# Mutating a nanobody against a glyoxalase-like protein

The target is a glyoxalase-like domain-containing protein from Pseudomonadota.

Target sequence: MSTQPKAGAVLFAKDVARLAAFYAQVLAVAPKHAHAEKVVIEAEDFLLVIHAIPPAAAATLEISAPPVLRENVPVKLFLPVRSLAQARLSTQQLGGGMKPADAEWSGPDFRACDGFDPEGNVVQFREVAREPALAS

Starting nanobody, numbered sequentially along the chain: QVQLQESGGGLVQPGGSLRLSCAASGSTSLIISMGWYRQAPGKQRELVAAILSSGDTNYADSVKGRFTISRDNAKNTVYLQMNSLKPEDTAVYYCTAILLGVEGPYWGQGTQVTVSS

Backbone model:
């Protein structure tokens, strides 16, 4: 009888398809529904919505390659990954990136490293540390 | 899942050119990016070039202006045109593919490129 909605975030994008593909890959979750202006990525305990910014704003927004990082924002998402090493390779190939491996750090039951998506949003990737590290 | 078959490596003199090819088979409709990494002896694997399904490309700074990545969608094949080769380009070159919603990347077996006078 639980009807409680999942915690989640909305991430506004100039290129919805590109950011949705990036986060679907990072979270290893196929998008359930894809829409030109909105894609929902529903993980087990979290819901991420990639939503278009208004077209007029998108037309004036330039995203470079590599993107300029949006570092002075008051919110940062934490996202689970199975392997920081694999995420580093995948994010770089998809137009994002991660800080170098020597910037990784350990929390109580995870390892973490900051990275960024193709539009320069800064996120933190977290690898669950409960299992012995198996390179994948 | 996908399988990647590289070809085109070999021995070349400095200043020469090579063209690498990588053909993808299997679940190719899920591919959102193909690219090339390289690894020289004793060094870490590094991204050389990537192309997204949108056609957008990116390159390592060390190869900009010398290397060009391109794609033939009908053949599910990506190419790396390598011009003005230098001894420091010597490495095993690996094709990669990233699939939508799948932890990746997938890797080819690699092809050796040797630039030596």
């Amino acid at each position: 009888m639980s009807t409680q909605p999942k915690a989640g975030a909305v991430l506004f994008a100039k290129d919805v398809a590109r950011l949705a593909a990036f986060y679907a890959q990072v979270l290893a979750v196929a998008p359930k529904h894809a829409h030109a202006e909105k894609v929902v990525i529903e993980a087990e305990d979290f819901l991420l919505v990639i939503h278009a910014i208004p077209p007029a704003a998108a037309a004036t927004l330039e995203i470079s390659a590599p993107p300029v990082l949006r570092e002075n924002v008051p919110v940062k998402l934490f996202l689970p990954v199975r392997s920081l090493a694999q995420a580093r390779l995948s994010t770089q190939q998809l137009g994002g990136g991660m800080k170098p491996a020597d910037a990784e750090w350990s929390g109580p039951d995870f390892r973490a490293c900051d990275g960024f998506d193709p539009e320069g949003n800064v996120v933190q990737f977290r690898e669950v540390a409960r299992e012995p590290a198996l390179a994948s | 899942q996908v399988q990647l078959q590289e070809s085109g490596g070999g021995l070349v003199q400095p200043g020469g050119s090579l063209r690498l090819s990588c053909a993808a088979s299997g679940s190719t409709s899920l591919i959102i990016s193909m690219g090339w990494y390289r690894q020289a002896p004793g060094k870490q694997r590094e991204l050389v070039a990537a192309i997204l399904s949108s056609g957008d490309t990116n390159y390592a700074d060390s190869v900009k202006g010398r290397f060009t990545i391109s794609r033939d969608n009908a053949k599910n094949t990506v190419y790396l045109q390598m011009n003005s080769l230098k001894p420091e380009d010597t490495a095993v070159y690996y094709c990669t593919a990233i699939l939508l919603g799948v932890e990746g990347p997938y890797w080819g077996q690699g092809t050796q490129v040797t630039v030596s006078s």

All structures and binding effects described here are computed predictions, not measurements.

## Trial 1: N58S and T96K

Predicted binding after N58S and T96K is far worse than that of the starting nanobody, which remains the working design. The binder's Asn58, in CDR2, only grazes target Gln92, while its Thr96, in CDR3, hydrogen bonds to target Gln93. The variant cannot be placed reliably on the target. A long, charged lysine may not fit where threonine does, but the trial cannot separate the two mutations.

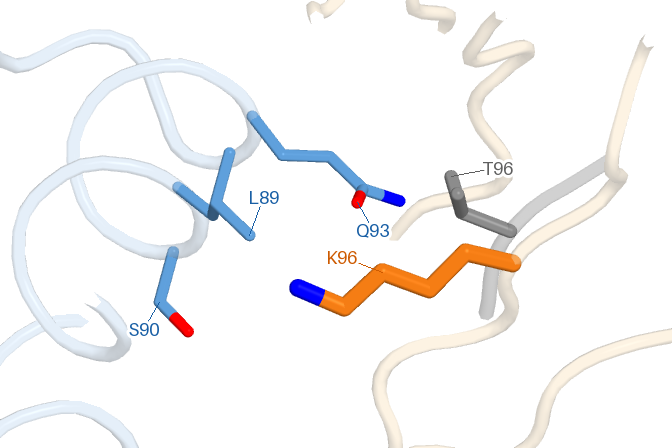
T96K beside target Leu89, Ser90 and Gln93, with the old side chain in gray, the new one in orange and target residues in blue. These views use one predicted model apiece and draw its polar contacts as dashes; only those that persist from model to model count as bonds in the text.

## Trial 2: I98L and P105L

With I98L and P105L in CDR3, the target is predicted to be engaged better than by the working design, so both are carried forward. Binder Leu98 lies against target Gln25, Ser90, Gln93 and Leu94, just as isoleucine does. Binder Leu105 keeps proline's contact with target Leu89 and also reaches Ser90.

The binder's Gly104 backbone switches its hydrogen bond from target Ser90 to Gln25, its Ile32 gains contact with target Gln25, and its Asn58 hydrogen bonds to the backbone of target Gln92. The pair may let CDR3 settle more closely against the target's helices, though neither mutation can be credited alone.

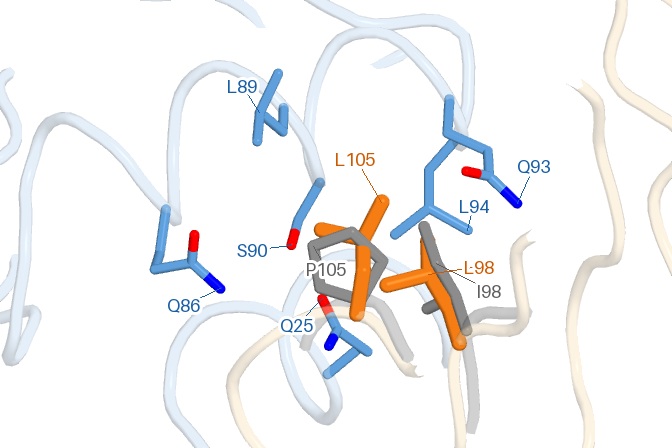
I98L and P105L with target Gln25, Leu89, Ser90, Gln93 and Leu94.

## Trial 3: S33N and L105Q

Introduced together, S33N and L105Q give a predicted affinity far below the working design's. In CDR1, binder Asn33 retains serine's hydrogen bond to target Gln93, adds one to that residue's backbone and touches Leu94. Binder Gln105 still meets target Leu89 but trades its Ser90 contact for hydrogen bonds to Gln86 and Gln93.

Meanwhile, binder Leu52 leaves target Leu94, and binder Thr96 loses its bond to target Gln93. New hydrogen bonds need not be a net gain: polar groups must shed water to form them, and here they may displace better interactions.

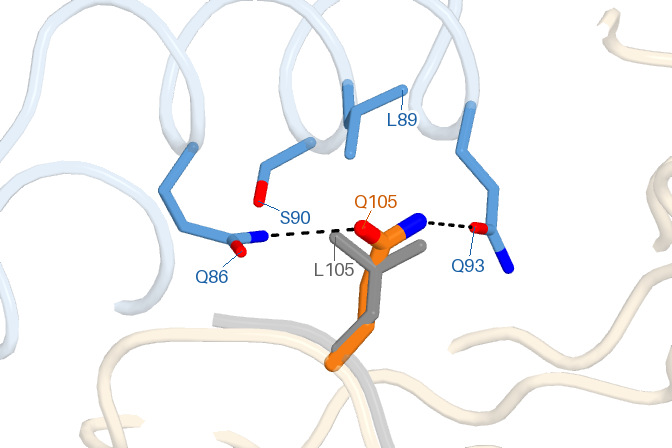
L105Q with target Gln86, Leu89, Ser90 and Gln93.

## Trial 4: A50V and L99A

The A50V and L99A variant is predicted to engage the target far less strongly than the working design does. The binder's Ala50, in CDR2, rests against target Gln93, and its Leu99, in CDR3, only brushes target Gln25. No dependable binding mode emerges for the variant. Valine could crowd Gln93, or alanine could deprive CDR3 of internal support.

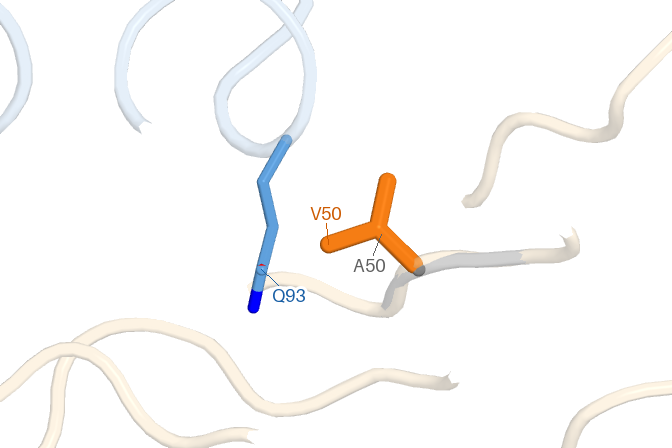
A50V near target Gln93, with the variant laid onto the earlier design's pose.

## Trial 5: S33G

Modelled binding after S33G is far worse than that of the working design. Binder Ser33 both hydrogen bonds to target Gln93 and sits snugly against it, whereas glycine scarcely reaches it. The loss spreads, with binder Ile32 leaving target Leu94 and binder Leu52 leaving target Arg18. Removing the side chain probably costs an anchor, and glycine's flexibility may also loosen CDR1.

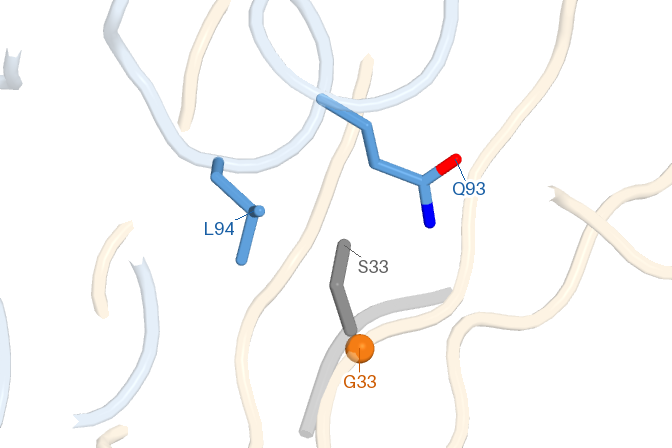
S33G with target Gln93 and Leu94.

## Trial 6: L98Y and V102F

With L98Y and V102F in CDR3, the target is expected to be engaged far more weakly than by the working design. Binder Leu98 sits between target Gln25 on one helix and Ser90, Gln93 and Leu94 on another, while binder Val102 hydrogen bonds to target Gln25 through its backbone. The variant's placement is too uncertain to read contacts from. An aromatic ring may be too bulky for the space at 98, although the phenylalanine could also be responsible.

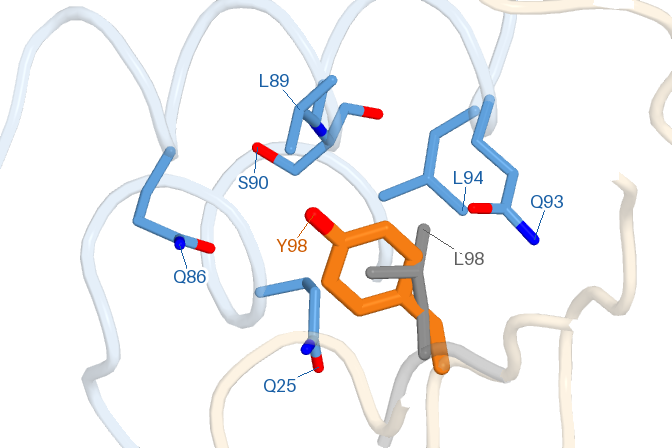
L98Y among target Gln25, Ser90, Gln93 and Leu94.

## Trial 7: S33A

Introduced into the binder, S33A sharply lowers predicted affinity relative to the working design. Alanine still touches target Gln93 but cannot hydrogen bond to it through its side chain, and binder Leu52 loses contact with target Leu94. Alanine is essentially serine without the hydroxyl, so this comparison is cleaner than the one with glycine. Together they suggest that the hydroxyl matters and that small size alone is not enough.

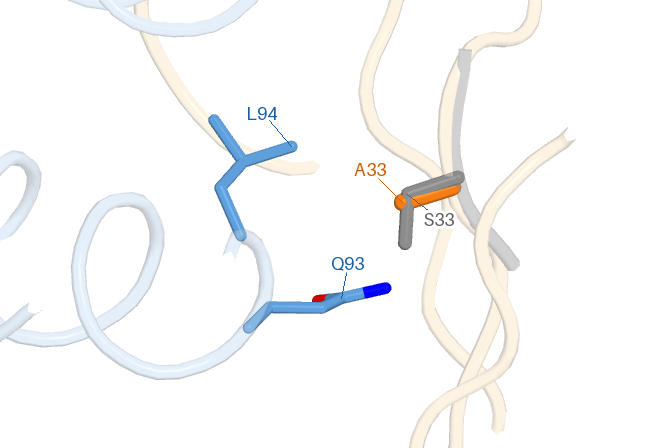
S33A with target Gln93 and Leu94.

## Trial 8: S33Y and E103K

The S33Y and E103K variant is computed to bind far less strongly than the working design, and it finds no well-defined position on the target. Tyrosine retains a hydroxyl at binder position 33, but carries it on a large ring, probably too far out to mimic serine's bond to target Gln93. Binder Glu103, in CDR3, lies against target Arg82, so lysine would bring like charges together. Either effect could account for the loss.

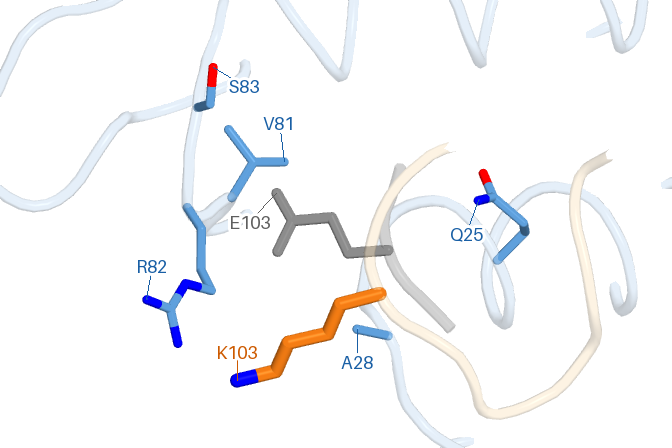
E103K near target Gln25, Ala28 and Arg82, with the variant laid onto the earlier design's pose.

## Trial 9: L52I and E103P

Predicted binding after L52I and E103P is better than that of the working design, and both mutations are kept. In CDR2, binder Ile52 contacts target Arg18 and Leu94, as leucine does. Binder Pro103 preserves the contact with target Arg82 and adds one with Ala28, both loop residues.

Glu103 forms a salt bridge with target Arg82 in the starting nanobody, yet a negative charge appears dispensable here. Proline offers a nonpolar surface and may stiffen CDR3, but this trial does not separate its contribution from isoleucine's.

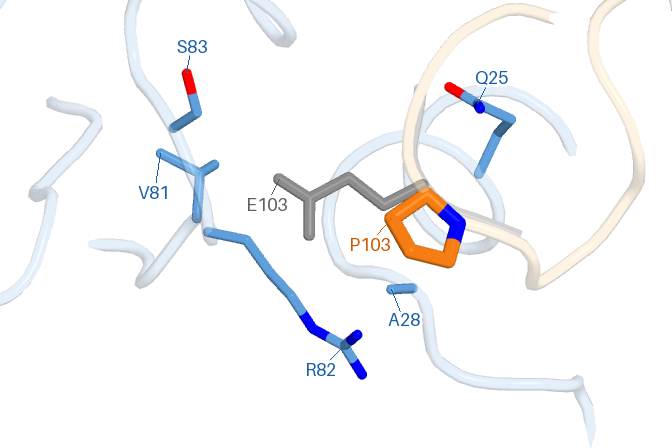
E103P with target Gln25, Ala28 and Arg82.

## Trial 10: T96S

With T96S in place, the target is predicted to be engaged better than by the working design, which now takes on this mutation. Binder Ser96 keeps threonine's hydrogen bond to target Gln93. In addition, the binder's framework Tyr37 now hydrogen bonds to that glutamine, and its Ser33 gains close contact with it. Dropping threonine's methyl group plausibly gives Gln93 room to settle among the binder's hydroxyls.

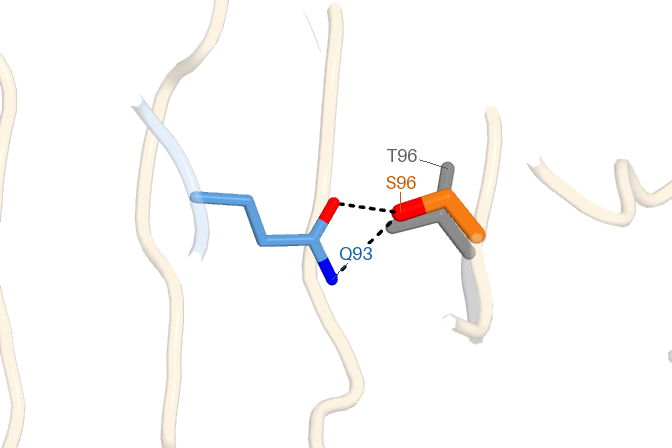
T96S beside target Gln93.

## Trial 11: S96H

Introduced into the working design, S96H greatly reduces the expected affinity. Binder Ser96 hydrogen bonds to target Gln93, whereas the histidine variant yields no trustworthy complex. Histidine can form hydrogen bonds too, so size or geometry is the likelier problem. A cramped site would fit everything tried at 96: serine is favored over threonine, and both histidine and the earlier lysine-containing variant fare poorly.

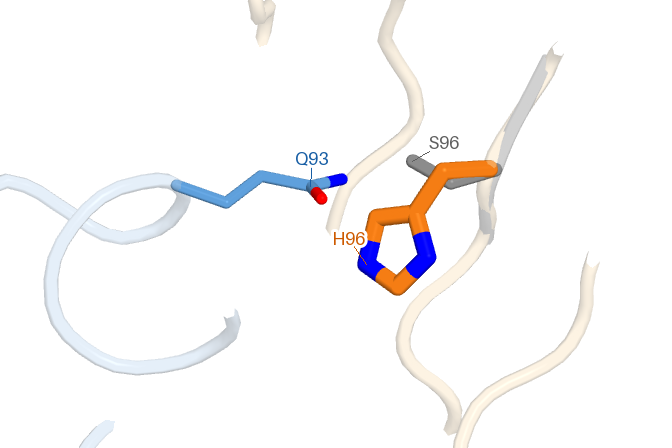
S96H near target Gln93, with the variant laid onto the earlier design's pose.

## Trial 12: I52L and L100Y

The I52L and L100Y variant is predicted to engage the target much less strongly than the working design does. Back at binder position 52, leucine loses target Leu94 and only skims Arg18 and Gln93. In CDR3, binder Leu100 spans target Ala21 and Pro31, but tyrosine holds only Pro31.

Although binder Ser33 gains a backbone hydrogen bond to target Gln93, binder Ile32 loses target Ala21 and binder Gly104 loses its bond to target Gln25. Leucine at 52 is tolerated in earlier designs, which casts suspicion on the bulky tyrosine without isolating it.

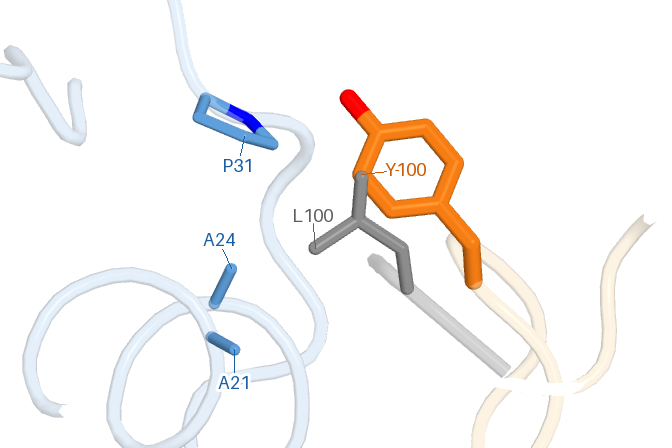
L100Y with target Ala21, Ala24 and Pro31.

## Trial 13: L100V

Computed binding after L100V is far worse than that of the working design. Where leucine reaches target Ala21 and Pro31, valine makes no lasting contact, and binder Pro103 also parts from target Arg82. Valine is hydrophobic but shorter, so reach seems to matter. Since the larger tyrosine also misses Ala21, this patch appears to suit leucine's particular length and shape.

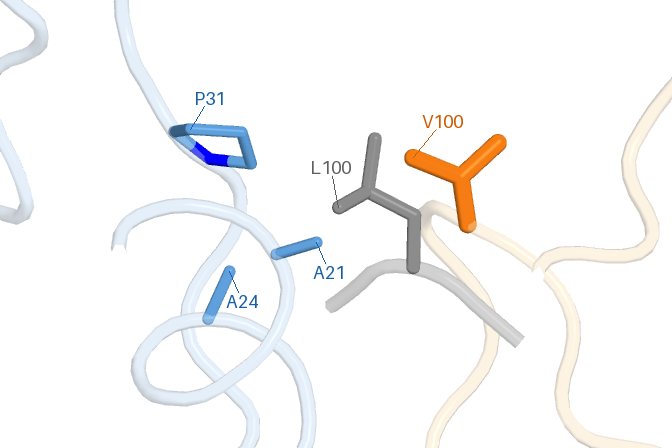
L100V with target Ala21, Ala24 and Pro31.

## Trial 14: S33Y and P103T

With S33Y and P103T in place, predicted engagement falls far below the working design's, and no convincing bound arrangement appears. The mutations remove binder Ser33, which hydrogen bonds to target Gln93, and binder Pro103, which rests on target Ala28 and Arg82. Both variants containing Tyr33 behave alike, suggesting crowding near Gln93, but each also alters position 103, so the cause remains open.

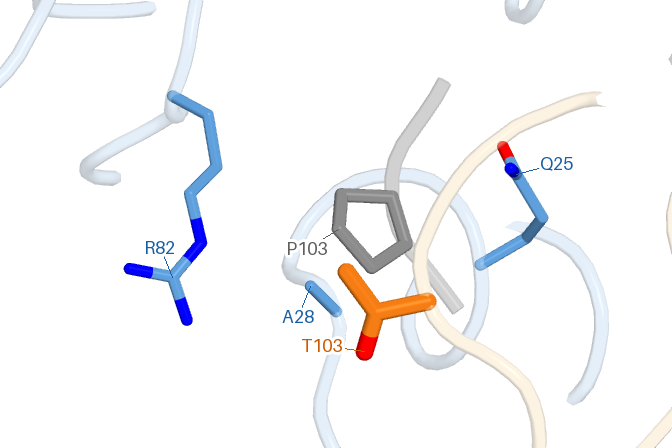
P103T near target Gln25, Ala28 and Arg82, with the variant laid onto the earlier design's pose.

## Trial 15: L98K

Introduced into the binder, L98K leaves the predicted affinity far short of the working design's. Binder Leu98 fills the space bounded by target Gln25, Ser90, Gln93 and Leu94, whereas the lysine variant has no reliable placement. Several of those neighbors are polar, but burying a charge among them is probably costly. Isoleucine and leucine both serve here, pointing to a need for a medium-sized aliphatic side chain.

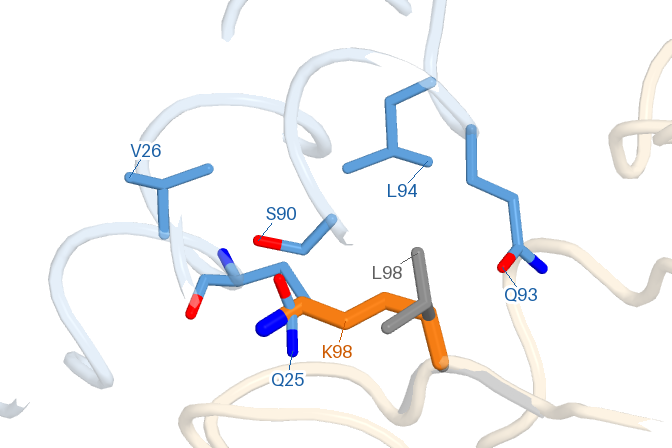
L98K among target Gln25, Ser90, Gln93 and Leu94, with the variant laid onto the earlier design's pose.

## Trial 16: I52Y

The I52Y variant is predicted to engage the target far less strongly than the working design does. Yet binder Tyr52 touches target Arg18 and Leu94, as isoleucine does, and binder Leu105 even gains contact with target Ser90. The contacts do not explain this loss, a reminder that touching the same residues does not guarantee an equally good fit.

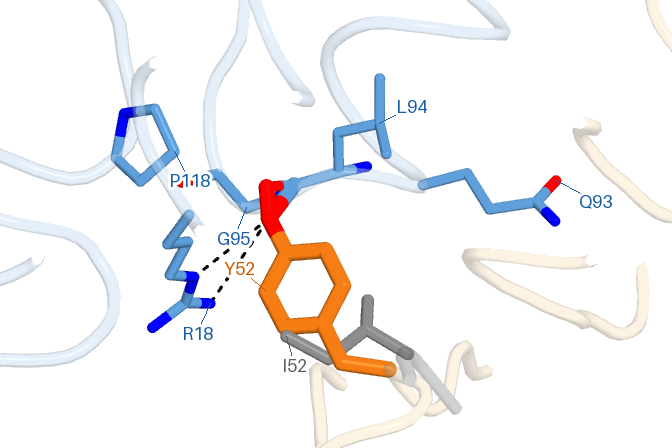
I52Y with target Arg18, Gln93 and Leu94.

## What this target wants from a binder

The best design carries L52I, T96S, I98L, E103P and P105L. It has a confidently modelled interface and is predicted to bind far better than the starting nanobody.

Final sequence: QVQLQESGGGLVQPGGSLRLSCAASGSTSLIISMGWYRQAPGKQRELVAAIISSGDTNYADSVKGRFTISRDNAKNTVYLQMNSLKPEDTAVYYCSALLLGVPGLYWGQGTQVTVSS

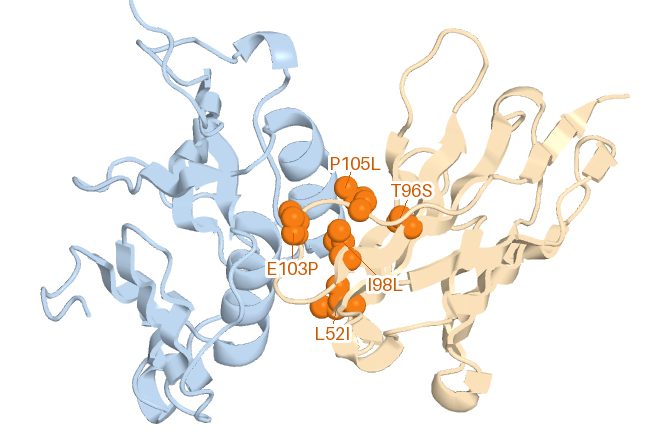
The final complex, with the target in pale blue, the binder in pale orange and side chains that differ from the start as orange spheres.

The predictions favor an interface centered on target Gln93, with the binder's Ser33, Tyr37 and Ser96 hydrogen bonding to it and Ala50 lying alongside. At 33 and 96 they favor serine, apparently for its combination of a hydroxyl and little bulk.

Around this polar center, they favor aliphatic side chains of the right length. Binder Leu98 sits between the target's helices, Leu100 reaches target Ala21 and Pro31, and Ile52 meets target Arg18 and Leu94. Binder Leu105 joins Tyr37 and Trp107 on target Leu89, while Pro103 covers target Ala28 and Arg82. Of these, only Leu98, Leu100 and Ile52 are probed by single mutations. The modelled interface also includes binder Ile32 on target Ala21, Gln25 and Leu94, backbone hydrogen bonds from binder Val102 and Gly104 to target Gln25, and a salt bridge between binder Asp56 and target Arg18.

The predictions argue against removing the hydroxyl at binder position 33, enlarging 96, placing lysine at 98, shortening 100 or putting tyrosine at 52. More tentatively, because they appear only in paired mutations, aromatic rings at 33, 98 and 100 also look unfavorable.